Minibinder mutations against Spag6 from Suessiales

Target, Spag6 (possibly one domain of the protein): MCGNGSFCYVRQAYLQDFIRRWDLDDSVASQLRALNRAQLSEVMTCNIAQARNPSAMVKSRIRSVLARPSQAEFSAHQQTVEEYLARYNVDEAAQAEMRSAAPEVQLRVMEQELSNCRNPSAVLSSRIREISRGSR

Starting binder, 88 residues: ESEELEQLYYQFMFEFYNANEDELDDYFESEDEPDEKYYKKLEKELRKFVEDWLEKRGLDPDDPELRKKLIDEPMEEIFKKIKEFRKR

The two are predicted to dock like this:
Amino acid sequence: MCGNGSFCYVRQAYLQDFIRRWDLDDSVASQLRALNRAQLSEVMTCNIAQARNPSAMVKSRIRSVLARPSQAEFSAHQQTVEEYLARYNVDEAAQAEMRSAAPEVQLRVMEQELSNCRNPSAVLSSRIREISRGSR
Amino acid sequence: ESEELEQLYYQFMFEFYNANEDELDDYFESEDEPDEKYYKKLEKELRKFVEDWLEKRGLDPDDPELRKKLIDEPMEEIFKKIKEFRKR
Repeated sequence: MCGNGSFCYVRQAYLQDFIRRWDLDDSVASQLRALNRAQLSEVMTCNIAQARNPSAMVKSRIRSVLARPSQAEFSAHQQTVEEYLARYNVDEAAQAEMRSAAPEVQLRVMEQELSNCRNPSAVLSSRIREISRGSR
Repeated sequence: ESEELEQLYYQFMFEFYNANEDELDDYFESEDEPDEKYYKKLEKELRKFVEDWLEKRGLDPDDPELRKKLIDEPMEEIFKKIKEFRKR
């Protein structure tokens, strides 16, 4: 909730115009009204004009924004990724591909160990690409 | 108007309000009526913001539809909302 009466009023009125324009359902509208300024700004970057179901797109974006990790969690995640890569003998190209992948892709890839693979670099690259396609 | 232009309008307006919150609060909560100096200042900031915003997206800032939708209409809407707020 906004703390400033003037700007809070204007932002809520404009958000109501947005909700009405894209015919967002009441559940999504309630979630939007509860977001802080930074969260709302991030949600508003979605490609709503191209959505087949605008409410579903906005709801998914809200869930993503609310799940953002803290800086400490991000650093711990990066360390986990580096430990995984160090555990297996993968080439530099596969390591670079893993480091460049989105955090949720990295987590899914790390669910499987590479210890029994004849070619861990090829398996890692294939997993990253497969999971990246499925995460869209 | 196309749905894509309306999407751009909402994205732009939220970005502009968020980037200029402190200045806009001064306008909304001032006991003095906004004078020509404040209007010109706000218009200048809006135009600079719009031009940079459109260039980042590969859009032509001289396009008449974009200028109407992202400069003229936002200016009218902001001052309309200032007036409405002061009546409360």

The site is mostly helical. One stretch of the target, from Gly5 to Trp22, presents aromatic side chains alongside Asp17 and Arg21. Another runs from Arg37 to Gln50 and includes a short loop at Cys46 and Asn47. The binder meets them with helix 1 and part of helix 3. All structures and effects on binding here are computed predictions, not measurements. Each round mutates the running best, initially the starting binder, and is compared with it.

Round 1. Glu4Ile+Gln7Met changes helix 1, where Glu4 grazes target Ala49 and Gln50, and Gln7 hydrogen bonds to target Asn47 and the backbone of Ile48 and Ala49. The pair is expected to reduce affinity sharply and is dropped. No reliable pose emerges. Methionine cannot reproduce the amide's hydrogen bonds, a plausible cause, though Ile4 may contribute.

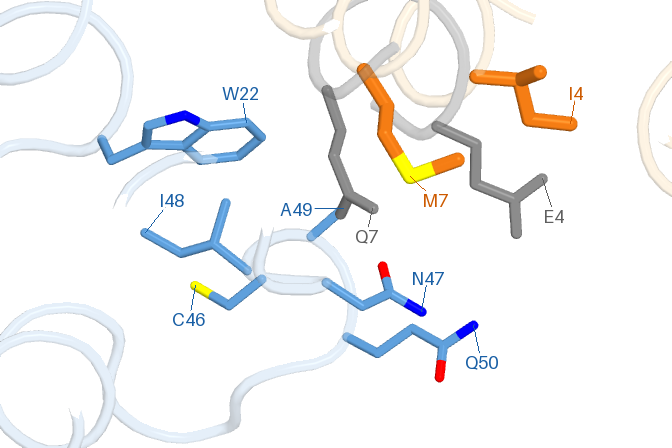
Glu4Ile+Gln7Met near target Asn47, Ile48, Ala49 and Gln50, with old side chains gray, new ones orange and target residues blue. Only one of the repeated predictions is pictured each time, with dashes for its possible hydrogen bonds; the text counts only contacts that most of the models share.

Round 2. Met13Tyr+Tyr17Phe alters two helix 1 residues: Met13 rests on target Tyr14, and Tyr17 on target Phe7 and Val10. The variant is a poorer predicted binder and is set aside. Its placement is uncertain, and crowding at 13 cannot be separated from the missing hydroxyl at 17.

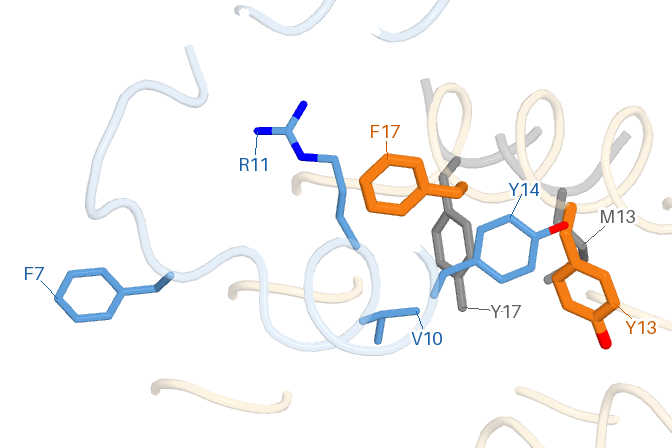
Met13Tyr+Tyr17Phe beside target Phe7, Val10 and Tyr14.

Round 3. Asp25Leu replaces a helix 1 acid that only brushes target Ser6 and Phe7. Computed binding is essentially unchanged, so Asp25 stays. Leucine makes the same glancing contact, probably burying too little surface to matter.

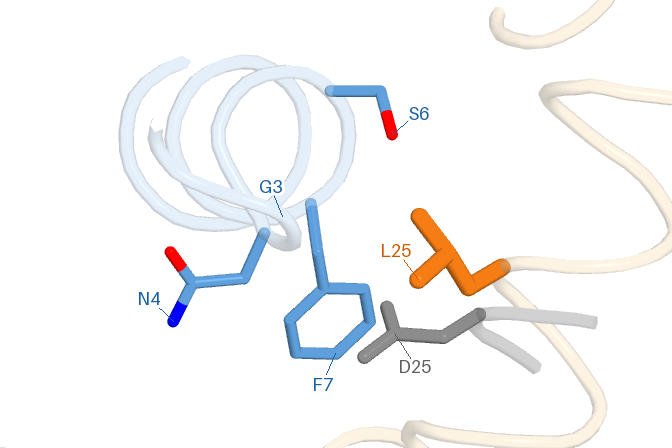
Asp25Leu near target Ser6 and Phe7.

Round 4. Phe14Tyr adds a hydroxyl to a helix 1 ring lying among target Arg11, Tyr14, Leu15, Leu40 and Met44. This design is predicted to bind much more tightly and becomes the running best. The new ring contacts target Tyr14, Leu40, Ser41 and Met44 and hydrogen bonds to the backbone of Arg37. Elsewhere, binder Tyr10 gains a backbone hydrogen bond with target Tyr14, and binder Asp25 bonds to target Ser6. Tyrosine seems to suit a hydrophobic pocket with a polar partner at its edge.

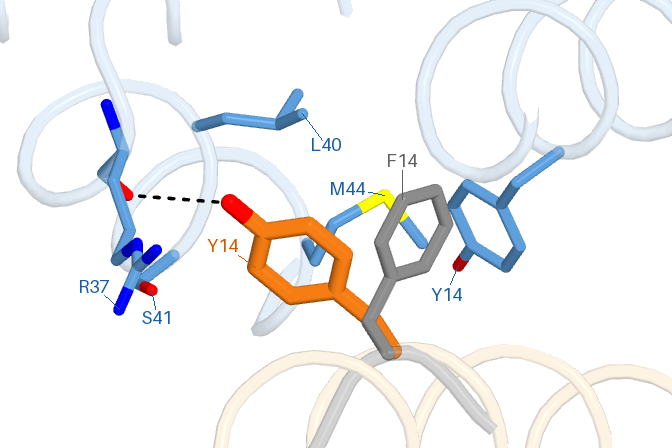
Phe14Tyr among target Tyr14, Arg37, Leu40, Ser41 and Met44, with the old binder laid onto the new pose.

Round 5. Phe28Ile swaps out the helix 1 ring covering target Ser6, Tyr9 and Val10. Computed binding goes down steeply, and Phe28 is retained. The model cannot settle on a pose. A smaller, branched side chain probably fails to span this patch.

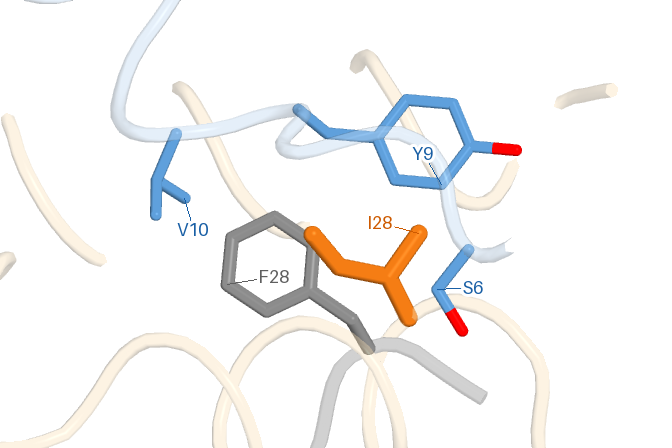
Phe28Ile opposite target Ser6, Tyr9 and Val10.

Round 6. Glu6Tyr acts early in helix 1, where the glutamate lies against target Arg21 and Trp22 and forms a salt bridge with the arginine. The mutant underperforms badly in silico and is discarded. Its docking is unresolved, but losing the charge pair and adding bulk are both plausible causes.

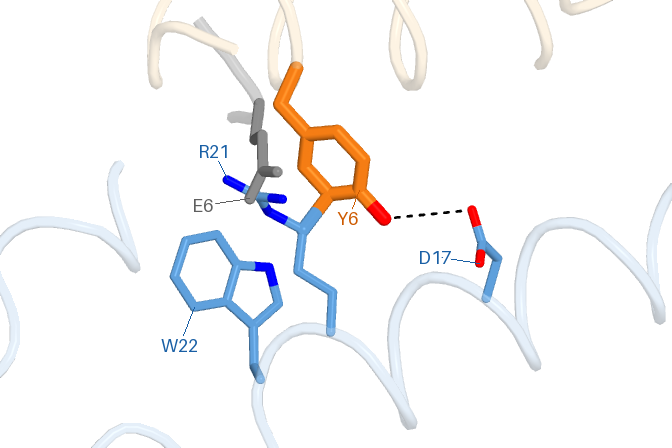
Glu6Tyr by target Asp17, Arg21 and Trp22.

Round 7. Tyr17Glu+Phe85Leu removes two rings. Binder Tyr17 now sits on target Val10 and Tyr14, while Phe85, in helix 3, touches target Ser6 and Tyr9. The result is a far poorer predicted binder, and neither mutation is kept. There is no dependable pose. Placing a charge against nonpolar surface could be costly, as could shrinking residue 85.

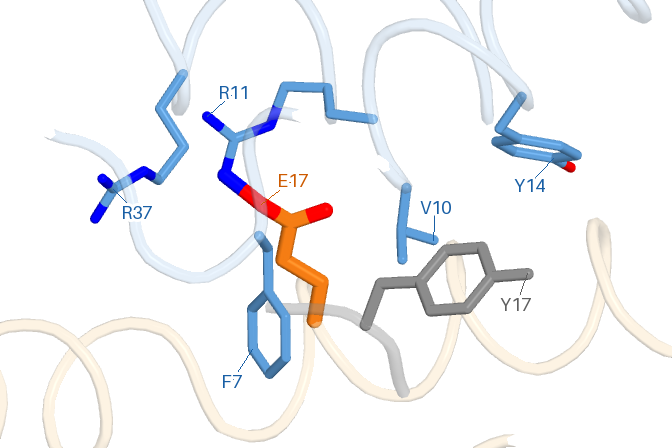
Tyr17Glu, one mutation of the pair, near target Phe7, Val10 and Tyr14.

Round 8. Gln11Met+Glu77Leu replaces a helix 1 amide that hydrogen bonds to the backbone of target Met44, and a helix 3 acid close to the like-charged target Asp17. The variant is predicted to bind much more weakly and is dropped. It cannot be placed with confidence. Any relief of repulsion may be outweighed by the lost hydrogen bond, or Glu77 may itself be useful.

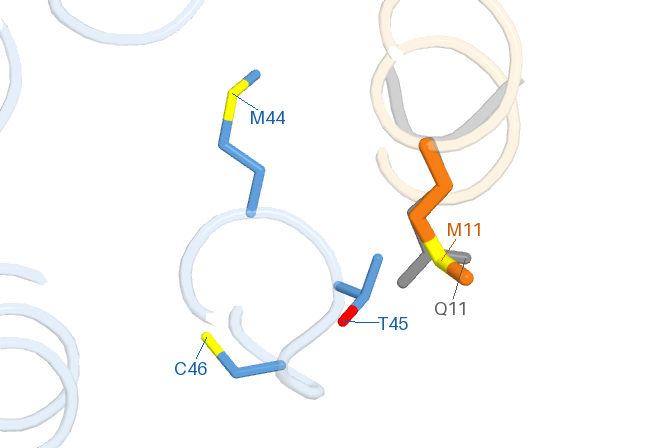
Gln11Met, one mutation of the pair, beside target Met44, Thr45 and Cys46.

Round 9. Tyr10Phe takes the hydroxyl off a helix 1 ring nestled against target Tyr14, Asp17, Phe18 and Arg21. It is expected to enhance affinity and is carried forward. Phenylalanine keeps the same neighbours and the backbone hydrogen bond with target Tyr14, so the contacts do not explain the gain. Perhaps the pocket is snug and the hydroxyl costs more to bury than it returns.

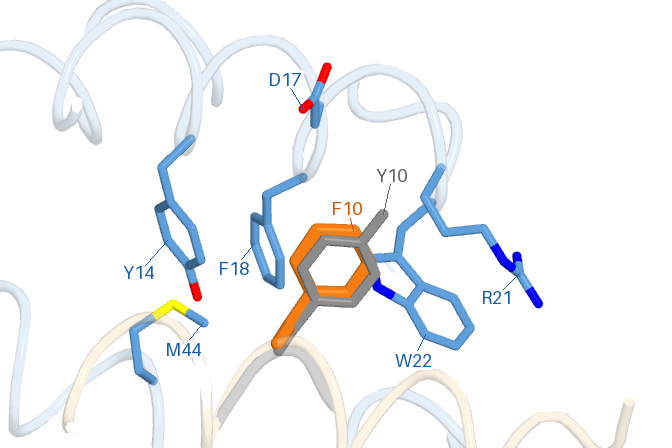
Tyr10Phe among target Tyr14, Asp17, Phe18 and Arg21.

Round 10. Phe10Trp enlarges that ring, which lies against the same target residues. Computed binding goes down a long way, so Phe10 remains. Tryptophan keeps those contacts and reaches target Trp22, while binder Glu3 loses its hold on Trp22 and binder Glu29 gains a hydrogen bond to target Ser6. The pocket appears to favor the smallest ring tried, and a larger one may unseat its neighbours.

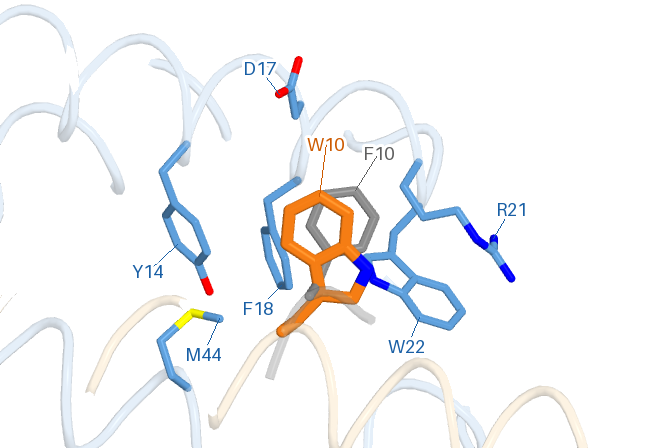
Phe10Trp among target Tyr14, Phe18, Arg21 and Trp22.

Round 11. Glu3Asp+Phe85Tyr touches both ends of the binder. Glu3 lies against target Trp22 and Ala49, and Phe85 against target Gly5, Ser6 and Tyr9. The pair outperforms the running best in silico and takes its place. Both positions keep their contacts; Asp3 adds a salt bridge with target Arg21, and Tyr85 a hydrogen bond to the backbone of target Ser6. Either polar addition could account for the gain.

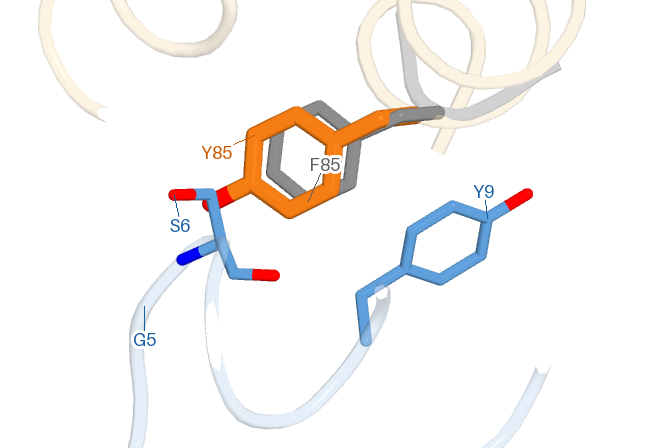
Phe85Tyr, one mutation of the pair, beside target Gly5, Ser6 and Tyr9.

Round 12. Pro74Asn changes a helix 3 residue with no lasting target contact. It is expected to reduce affinity greatly, and proline is kept. Asparagine also stays clear of the target, but binder Lys81 loses contact with target Tyr9. The effect is presumably indirect, with proline shaping how helix 3 is presented.

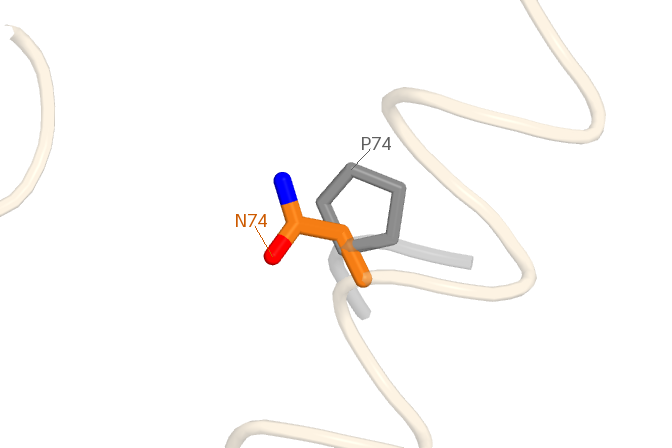
Pro74Asn, with no target residue near enough to be drawn.

Round 13. Glu77Thr removes the helix 3 negative charge near target Asp17, this time alone. The mutant is a much poorer predicted binder and is not adopted. No trustworthy pose results, and the apparent repulsion does not explain the loss. Since the Leu77 variant also fares poorly, glutamate may support the binder's own structure.

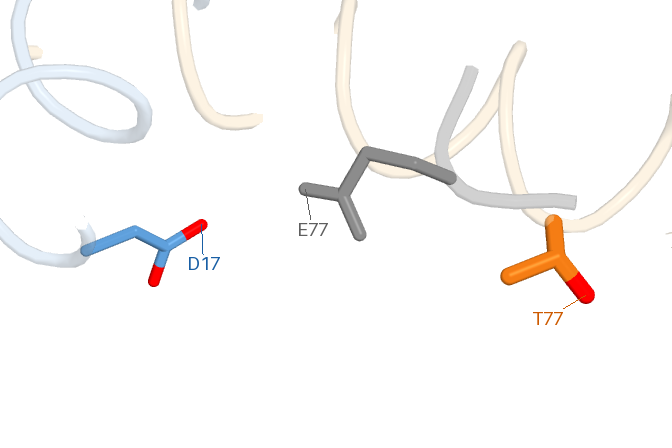
Glu77Thr near target Asp17, with the variant laid onto the earlier design's pose.

Round 14. Glu21Met replaces a helix 1 residue that leans on target Phe7 and forms a salt bridge with target Arg37. This variant is predicted to bind far more weakly, leaving Glu21 in place. Methionine touches both residues but cannot pair charges, the likeliest cause. Binder Gln11 also shifts its hydrogen bond from the backbone of target Met44 to that of Cys46, and binder Lys81 leaves target Tyr9.

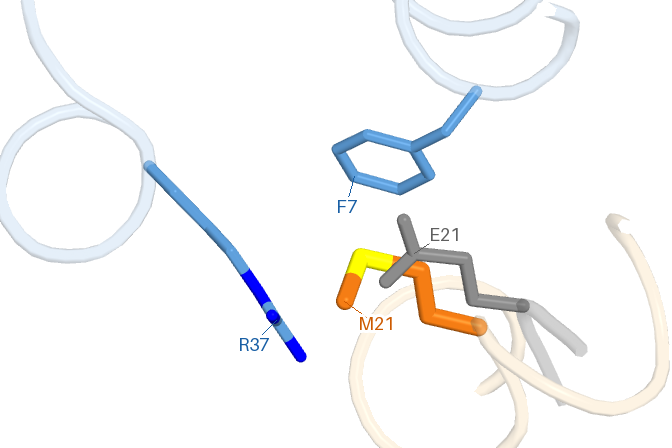
Glu21Met with target Phe7 and Arg37.

Round 15. Met13Ala+Tyr14Phe trims the binder methionine resting on target Tyr14 and removes the hydroxyl bonded to the backbone of target Arg37. Computed binding goes down heavily, and both mutations are dropped. The pose is uncertain. Reversing round 4 probably contributes, while the cost of Ala13 alone is unknown.

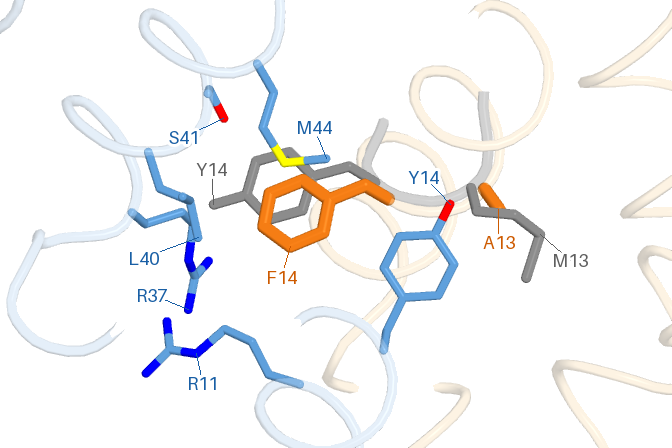
Met13Ala+Tyr14Phe near target Tyr14, Arg37, Leu40 and Met44.

Round 16. Tyr14Glu puts an acid in place of the binder ring that contacts target Tyr14, Leu40, Ser41 and Met44 and bonds to the Arg37 backbone. It underperforms in silico, so tyrosine stays. Glutamate hydrogen bonds to target Ser41, as binder Asn18 now does, but loses Leu40 and the Arg37 bond. Binder Phe28 also slips off target Tyr9. The pocket seems to want ring and hydroxyl together.

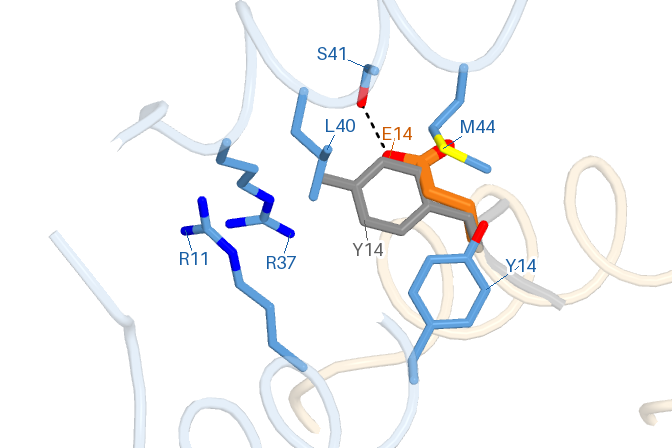
Tyr14Glu among target Tyr14, Arg37, Leu40, Ser41 and Met44.

Round 17. Asp3Gln neutralizes the helix 1 acid that pairs with target Arg21 and touches Trp22 and Ala49. Predicted affinity is about the same, and Asp3 is retained. Glutamine keeps only the Trp22 contact. That salt bridge therefore looks dispensable, which suggests, without proving, that Tyr85 supplies the gain in round 11.

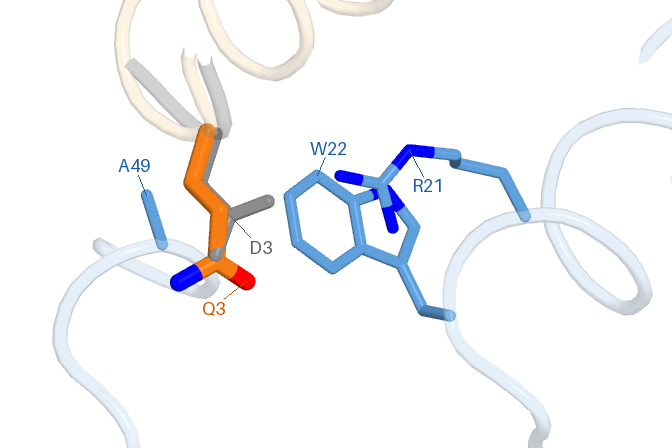
Asp3Gln near target Arg21, Trp22 and Ala49.

The best design overall comes from round 11 and differs from the start by Glu3Asp+Tyr10Phe+Phe14Tyr+Phe85Tyr. It has a confidently modelled interface and is predicted to bind much more tightly than the starting binder.

Final binder: ESDELEQLYFQFMYEFYNANEDELDDYFESEDEPDEKYYKKLEKELRKFVEDWLEKRGLDPDDPELRKKLIDEPMEEIFKKIKEYRKR

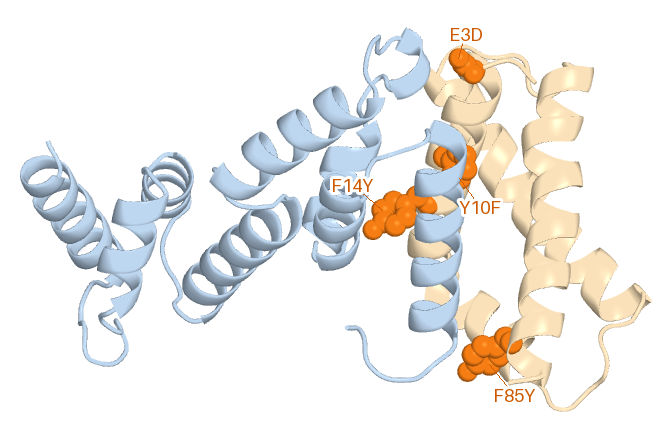
The whole final complex, with the target pale blue, the binder pale orange and side chains that differ from the start as orange spheres.

For this target, the predictions favor a row of well-fitted aromatics along binder helix 1. Position 10 prefers phenylalanine, against target Phe18 and its neighbours. Position 14 prefers tyrosine, whose ring meets target Leu40 and Met44 while its hydroxyl reaches the Arg37 backbone. Phe28 suits the patch at target Tyr9 and Val10. Acids at binder positions 6 and 21 are favored opposite target Arg21 and Arg37.

Evidence from paired mutations is less direct, but supports keeping binder Gln7 and Gln11 for hydrogen bonds to the target backbone, Met13 and Tyr17 for packing, and tyrosine at 85. Binder positions 3 and 25 tolerate the substitutions tried. The predictions argue against oversizing the ring at 10, shrinking the one at 28, trading salt bridges or backbone hydrogen bonds for hydrophobic bulk, and replacing binder Pro74 or Glu77 merely because they show no helpful contact with the target.